Scientist: The target is a bacterial DUF4325 domain-containing protein: MVIKITDHVTRCHTNNDGEKIFNLIKPLIDKGNKVELSFNGIDSITSSFVNSAFIELLQYFEFSHIRSRLNFISTNKSINQIIRKRFKFETEDRQKLELREAI

The starting nanobody, numbered sequentially, is: QVQLVESGGGLVQAGGSLRLSCAASGSTSNTRLMGWYRQAPGKQRELVATISTTGSIYYADSVKGRFTISRDNAKNTVYLQMNSLKPEDTAVYYCRHRTRVGLGFIDYWGQGTQVTVSS

Folding the sequences together gives this model.
């Protein structure tokens, strides 16, 4: 199933923009659907958008589950880098920091 | 600040069943995702199943149709019903709770329970 982001938001800048995308994709992942999310017409995104649209999925799904169901298409290098860095931090780097602070 | 205690492991013959339990205590109100992982000797820890507080369930392909994850919210307990067990299911099974911390999370792990499936 392909979802075109520009059918739902005009830009990917705010937490509200991301929440709209989250509310579309989370139920589909729950059902076990594969989702292709198209960034066609989007040149740049923010961490605020990524946090509310995609990072929030980690509260409900293991990262391997997300990766098996969600694919990003029509992206660019900047979009891929922001998404990759945010997921890497939350799945790998944050846990290391929190463990050190607990000691 | 979450403590997890697994129980229900043991020795069982191939084709048999076991039911694992994971009871959580402490500050559990921010836990959104719970699950089971397993690790056989000499292998990497692998995901078995997860369940979220909204009821989203995921199974690894190797256990689909044989294992069932469920939860009791009132008791803060997650279960893994393991049916049609195979020798390759032999592992230490770990409970994991994912707890929200701001925009991210911390994972809490139990100490593990041994499951041994004899042929």
């Amino acid at each position: 199933m392909v979802i075109k982001i520009t059918d739902h938001v005009t830009r990917c800048h705010t937490n509200n923009d991301g929440e709209k995308i989250f509310n579309l994709i989370k139920p589909l992942i729950d059902k076990g659907n594969k989702v292709e999310l198209s960034f066609n017409g989007i040149d740049s995104i923010t961490s605020s958008f990524v946090n509310s649209a995609f990072i929030e999925l980690l509260q409900y799904f293991e990262f391997s589950h997300i990766r098996s169901r969600l694919n990003f298409i029509s992206t660019n290098k900047s979009i891929n880098q922001i998404i990759r860095k945010r997921f890497k931090f939350e799945t790998e780097d944050r846990q290391k920091l929190e463990l050190r602070e607990a000691i | 600040q979450v403590q997890l205690v697994e129980s229900g492991g043991g020795l069982v013959q191939a084709g048999g069943s076991l039911r694992l339990s994971c009871a959580a205590s402490g500050s559990t109100s921010n836990t959104r995702l719970m699950g089971w992982y397993r690790q056989a000797p000499g292998k990497q820890r692998e995901l078995v199943a997860t369940i979220s507080t909204t009821g989203s369930i995921y199974y690894a392909d190797s256990v689909k149709g044989r294992f069932t994850i469920s939860r009791d919210n009132a008791k803060n307990t997650v279960y893994l019903q393991m049916n049609s067990l195979k020798p390759e299911d032999t592992a230490v099974y770990y409970c994991r709770h994912r707890t929200r911390v701001g925009l991210g999370f911390i994972d809490y792990w139990g100490q593990g329970t041994q499951v041994t499936v004899s042929s």

Colleague: All structures and binding effects here are computed rather than measured, so they may be mistaken.

Scientist: What does L33Y/R100N do to the nanobody?

Colleague: The predicted effect is strongly negative. Originally, L33 rests against target Y60 and F61, while R100 forms a salt bridge with target E56. The candidate has no reliable pose, so neither edit can be singled out.

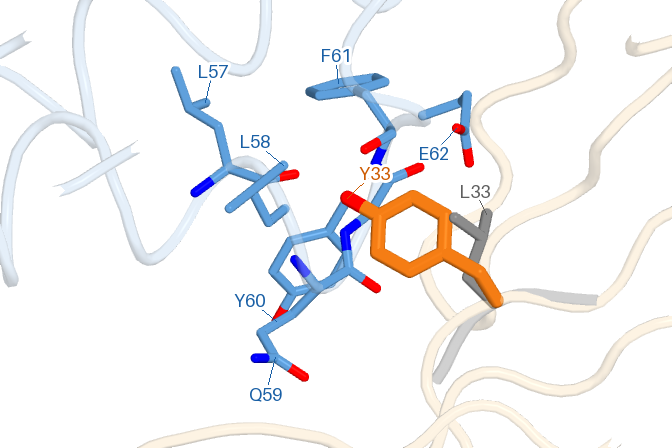
L33Y overlaid on the earlier pose near target Y60 and F61, with the old side chain gray, the new orange and target residues blue. Only one of the repeated predictions is pictured each time, with dashes for its possible hydrogen bonds; the text counts only contacts that most of the models share.

Scientist: And T54G, in CDR2?

Colleague: The predicted effect is neutral. Glycine gives up threonine's hydrogen bond to target K26 and most contact with target Y60, but binder S56 picks up K26, perhaps compensating. The start remains the running best.

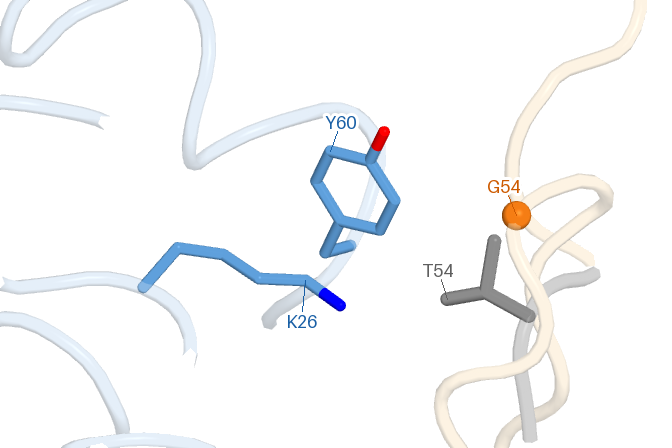
T54G beside target K26 and Y60.

Scientist: What about L33Y/R98K?

Colleague: Strongly negative, by prediction. The edits alter both the leucine against the target's aromatic pair and an arginine paired with target E62. No dependable pose shows which matters more.

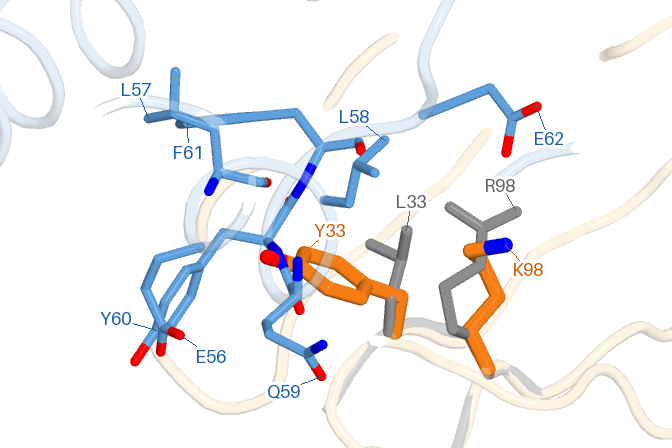
L33Y/R98K overlaid on the earlier pose near target Y60, F61 and E62.

Scientist: How does S52V fare?

Colleague: Essentially no change is predicted, and it is not kept. Valine lies against target Y60 as serine does, suggesting that the hydroxyl is dispensable.

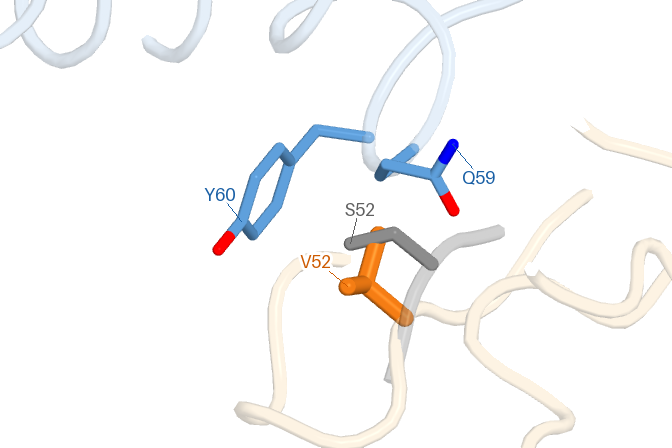
S52V beside target Q59 and Y60.

Scientist: And S52R?

Colleague: That has a large negative predicted effect. No convincing pose emerges, but since serine and valine both fit beside target Y60, the long, charged arginine may simply lack room.

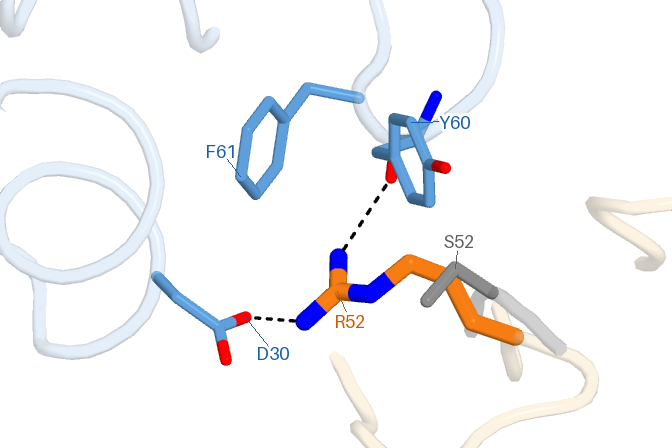
S52R near target D30, Y60 and F61.

Scientist: What comes of I106V, in CDR3?

Colleague: The predicted effect is positive, making this the running best. Valine keeps isoleucine's contact with target E98 and adds target R94. Elsewhere, binder Y37 settles against target E62, and binder R98 hydrogen-bonds to the target's F61 backbone. The smaller side chain may let the loop seat differently.

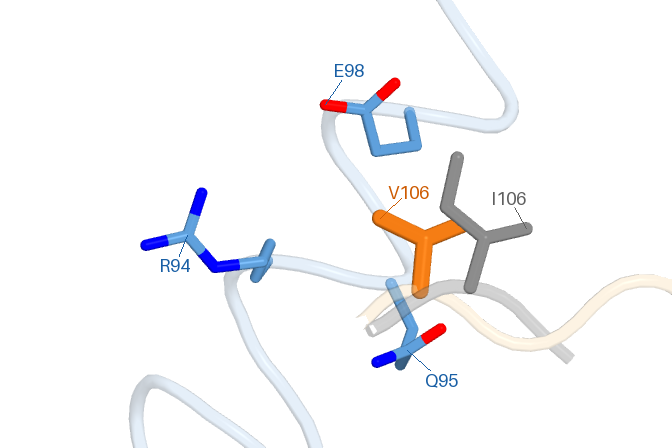
I106V beside target R94, Q95 and E98.

Scientist: And T54D on top of that?

Colleague: Its predicted effect is positive too, and it is carried forward. In the running best, threonine only leans on target Y60. Aspartate retains that contact and adds a salt bridge to target K26, which apparently outweighs repulsion from nearby target D30.

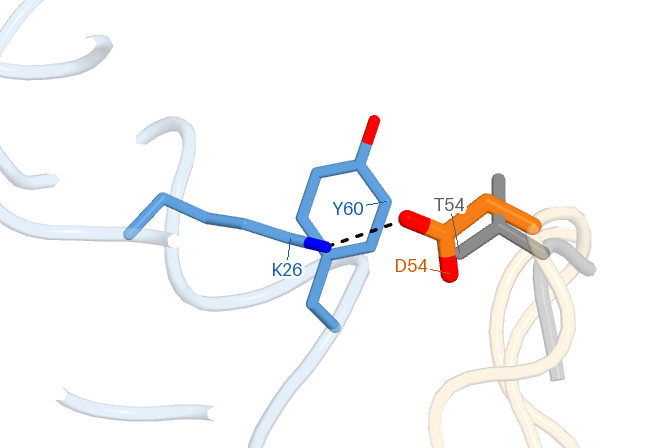
T54D beside target K26 and Y60.

Scientist: What about T31S/V106I, which restores the isoleucine?

Colleague: The pair has a positive predicted effect and becomes the running best. I106 trades target R94 for Q95 while keeping E98, and binder F105 gains contact with target E56. Neither residue at binder position 31 steadily touches the target, and the credit cannot be divided between the edits.

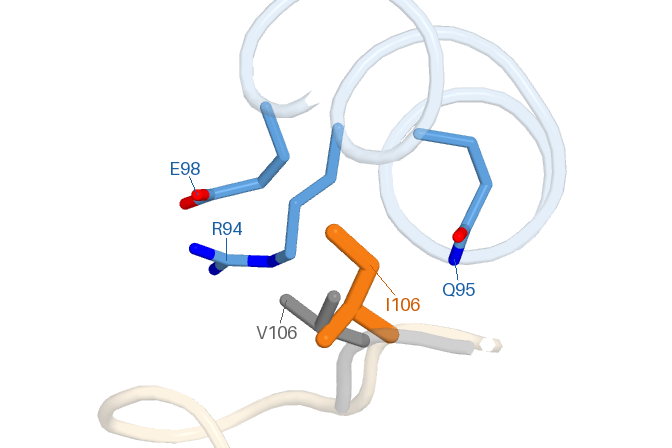
V106I beside target R94, Q95 and E98.

Scientist: How does L33H/S52L compare?

Colleague: The predicted effect is sharply negative. Both original residues touch target Y60. A polar ring at 33 or extra bulk at 52 could disturb that fit, though there is no trustworthy pose to check.

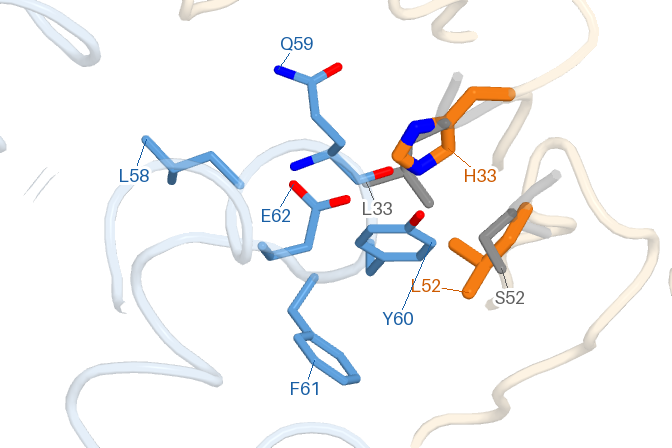
L33H/S52L near target Y60 and F61.

Scientist: And L33I alone?

Colleague: Also strongly negative in the prediction. Isoleucine still meets target Y60 and F61 and adds Q59, while binder F105 loses target E56 and gains a backbone hydrogen bond with target E90. These contacts hardly explain the drop; branching nearer the backbone may fit poorly.

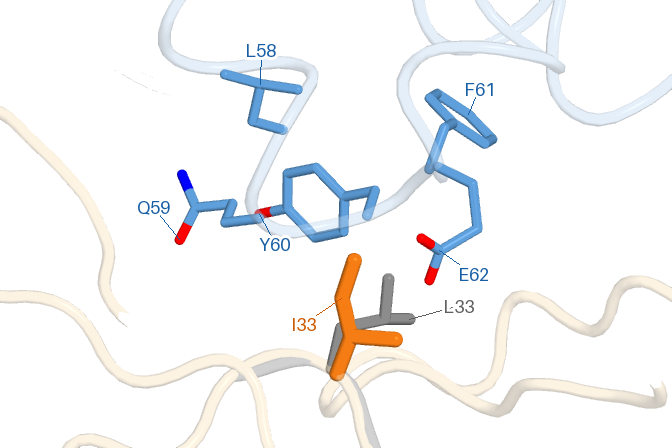
L33I beside target Q59, Y60 and F61.

Scientist: What does D54Y/R98W do?

Colleague: It has a large negative predicted effect. Bulky aromatics replace the charges that pair D54 with target K26 and R98 with target E62. The candidate cannot be placed reliably, and either edit could be responsible.

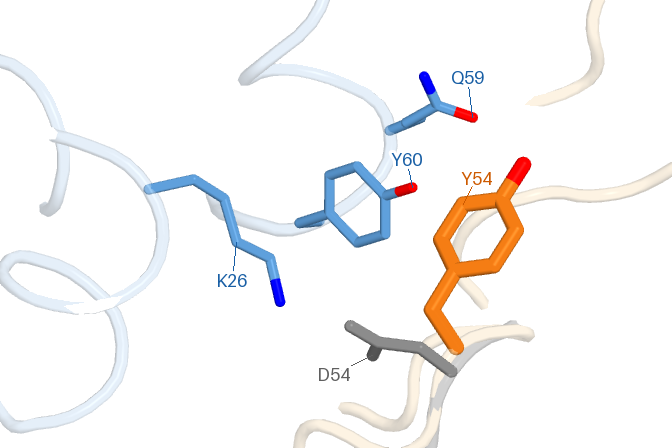
D54Y overlaid on the earlier pose near target K26, Q59 and Y60.

Scientist: And R96M?

Colleague: The predicted effect is negative. Arginine forms a salt bridge with target E62, whereas methionine only grazes it. A long side chain without the charge seems insufficient.

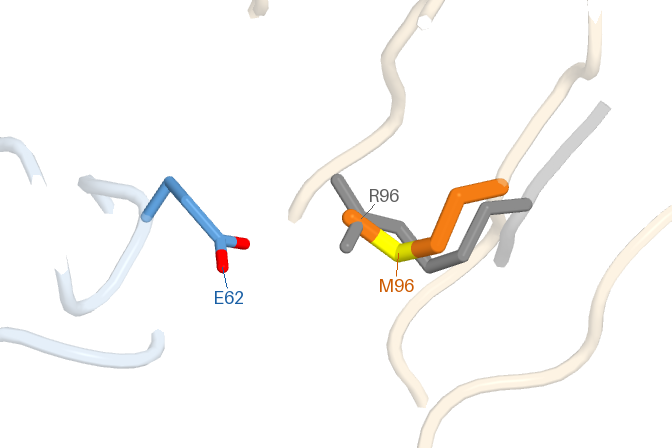
R96M beside target E62.

Scientist: How about R32M/Y58E?

Colleague: Together their predicted effect is strongly negative. Methionine stays against target Q59 but loses arginine's hydrogen bond. Glutamate keeps tyrosine's contact with target H65 and even adds a hydrogen bond. Losing the ring or making the binder more negative near an acidic surface might hurt, but neither is isolated.

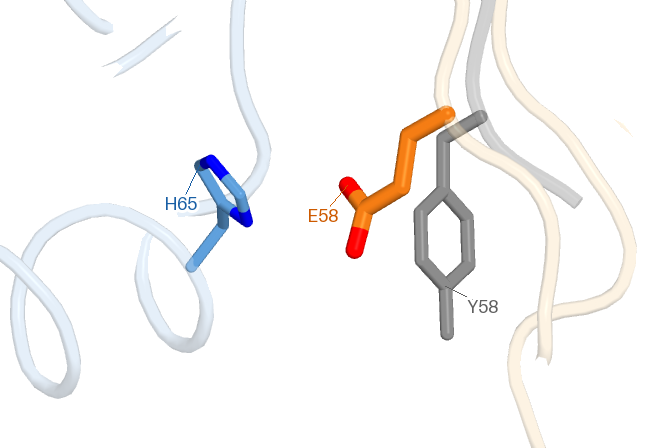
Y58E beside target H65.

Scientist: And R32Y/S56T?

Colleague: A negative effect is predicted. Tyrosine touches target Q59 without arginine's hydrogen bond. Threonine hydrogen-bonds to target K26 and merely touches target D30, serine's former partner. Either change could carry the cost.

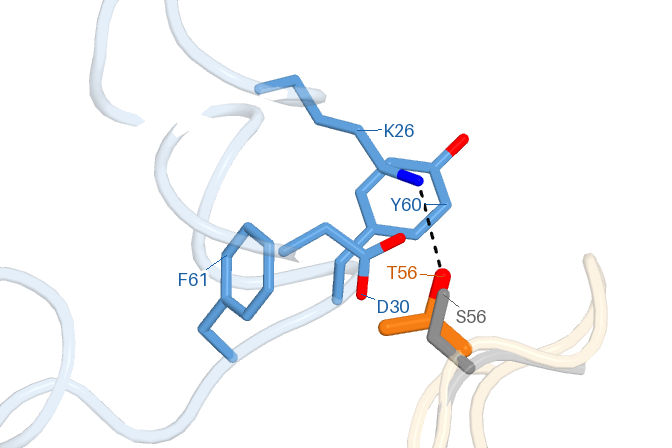
S56T near target K26 and D30.

Scientist: What happens with R100F?

Colleague: The predicted effect is heavily negative. Phenylalanine exchanges the salt bridge to target E56 for contact with target L58 and Q59, and binder R98 loses its hydrogen bonds to the target backbone. New packing elsewhere in CDR3 apparently cannot replace those polar links.

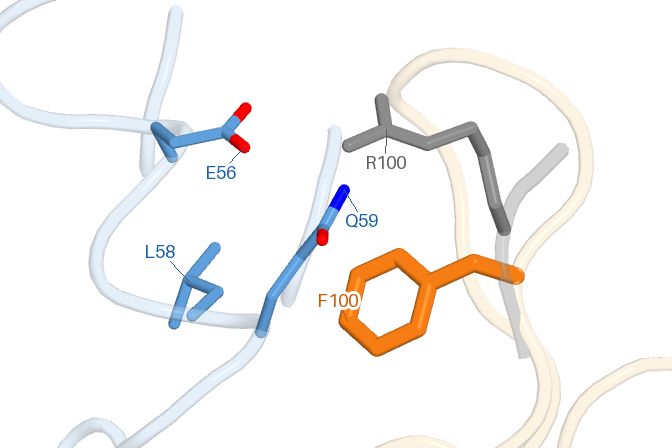
R100F beside target E56, L58 and Q59.

Scientist: And F105E?

Colleague: That candidate's predicted effect is strongly negative. The phenylalanine lies across target I55, E56, L58 and Q59. Glutamate yields no credible pose, plausibly because it removes a broad nonpolar surface and brings like charge toward target E56.

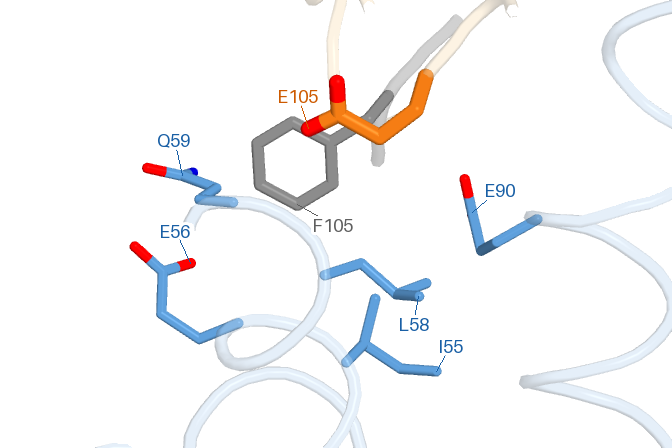
F105E near target I55, E56, L58 and Q59.

Scientist: What about reversing a charge with R32E?

Colleague: The prediction is negative. Glutamate both touches and hydrogen-bonds to target Q59, as arginine does, so the contacts leave this unexplained. The acidic target surface may prefer a positive charge here.

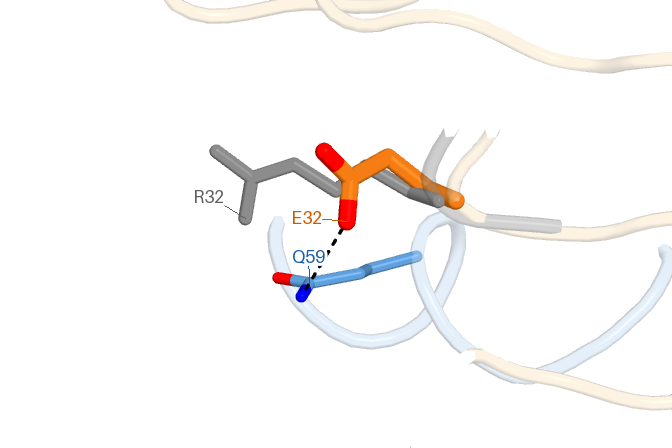
R32E beside target Q59.

Scientist: And R98K by itself?

Colleague: Its predicted effect is negative. In the running best, arginine pairs with target E62 and hydrogen-bonds to the backbone of target L58 and F61. Lysine only rests against L58, suggesting that arginine's forked head, with several hydrogen-bond donors, matters beyond its charge.

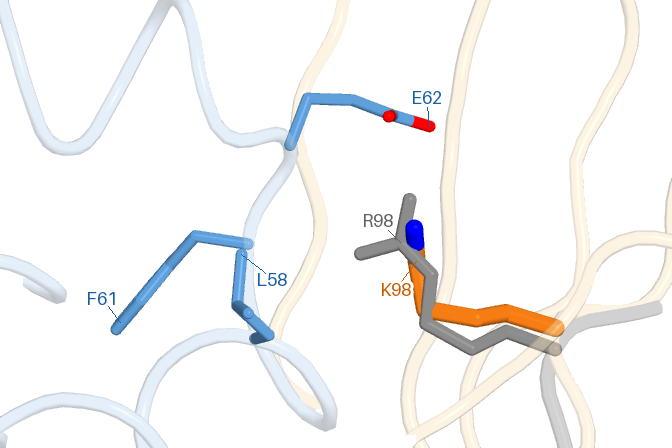
R98K beside target L58, F61 and E62.

Scientist: How does R98V fare?

Colleague: Here the predicted effect is strongly negative. Valine scarcely reaches target L58 and makes none of arginine's polar links. Binder Y37, T50 and R96 also lose interactions with target E62, so R98 may organize that whole cluster.

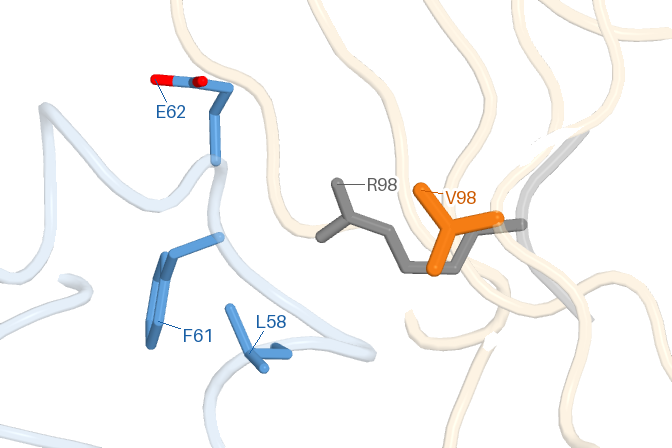
R98V beside target L58, F61 and E62.

Scientist: Which design is best overall?

Colleague: The one carrying T31S/T54D, with position 106 back to isoleucine. Its predicted effect relative to the start is strongly positive, and its modelled interface is confident: QVQLVESGGGLVQAGGSLRLSCAASGSTSNSRLMGWYRQAPGKQRELVATISTDGSIYYADSVKGRFTISRDNAKNTVYLQMNSLKPEDTAVYYCRHRTRVGLGFIDYWGQGTQVTVSS

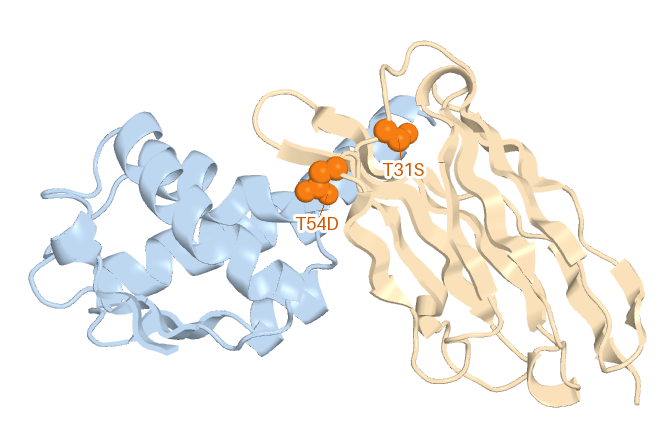
The final complex, with the target pale blue, the binder pale orange and the T31S/T54D side chains as orange spheres.

Scientist: So what does this target want from a binder?

Colleague: The predictions favor complementary charges around closely fitted packing. Binder R96 and R98 engage target E62, with R98 also holding the target backbone, while binder R100 pairs with target E56 and binder D54 with target K26. Arginine is also preferred at binder position 32, beside target Q59.

For packing, they favor leucine at binder position 33 against target Y60 and F61, a small residue at binder 52, and phenylalanine at binder 105 over target I55 and L58. They disfavor removing the interface arginines, putting arginine at 52 or an acid at 105, and even the seemingly conservative edits L33I and R98K.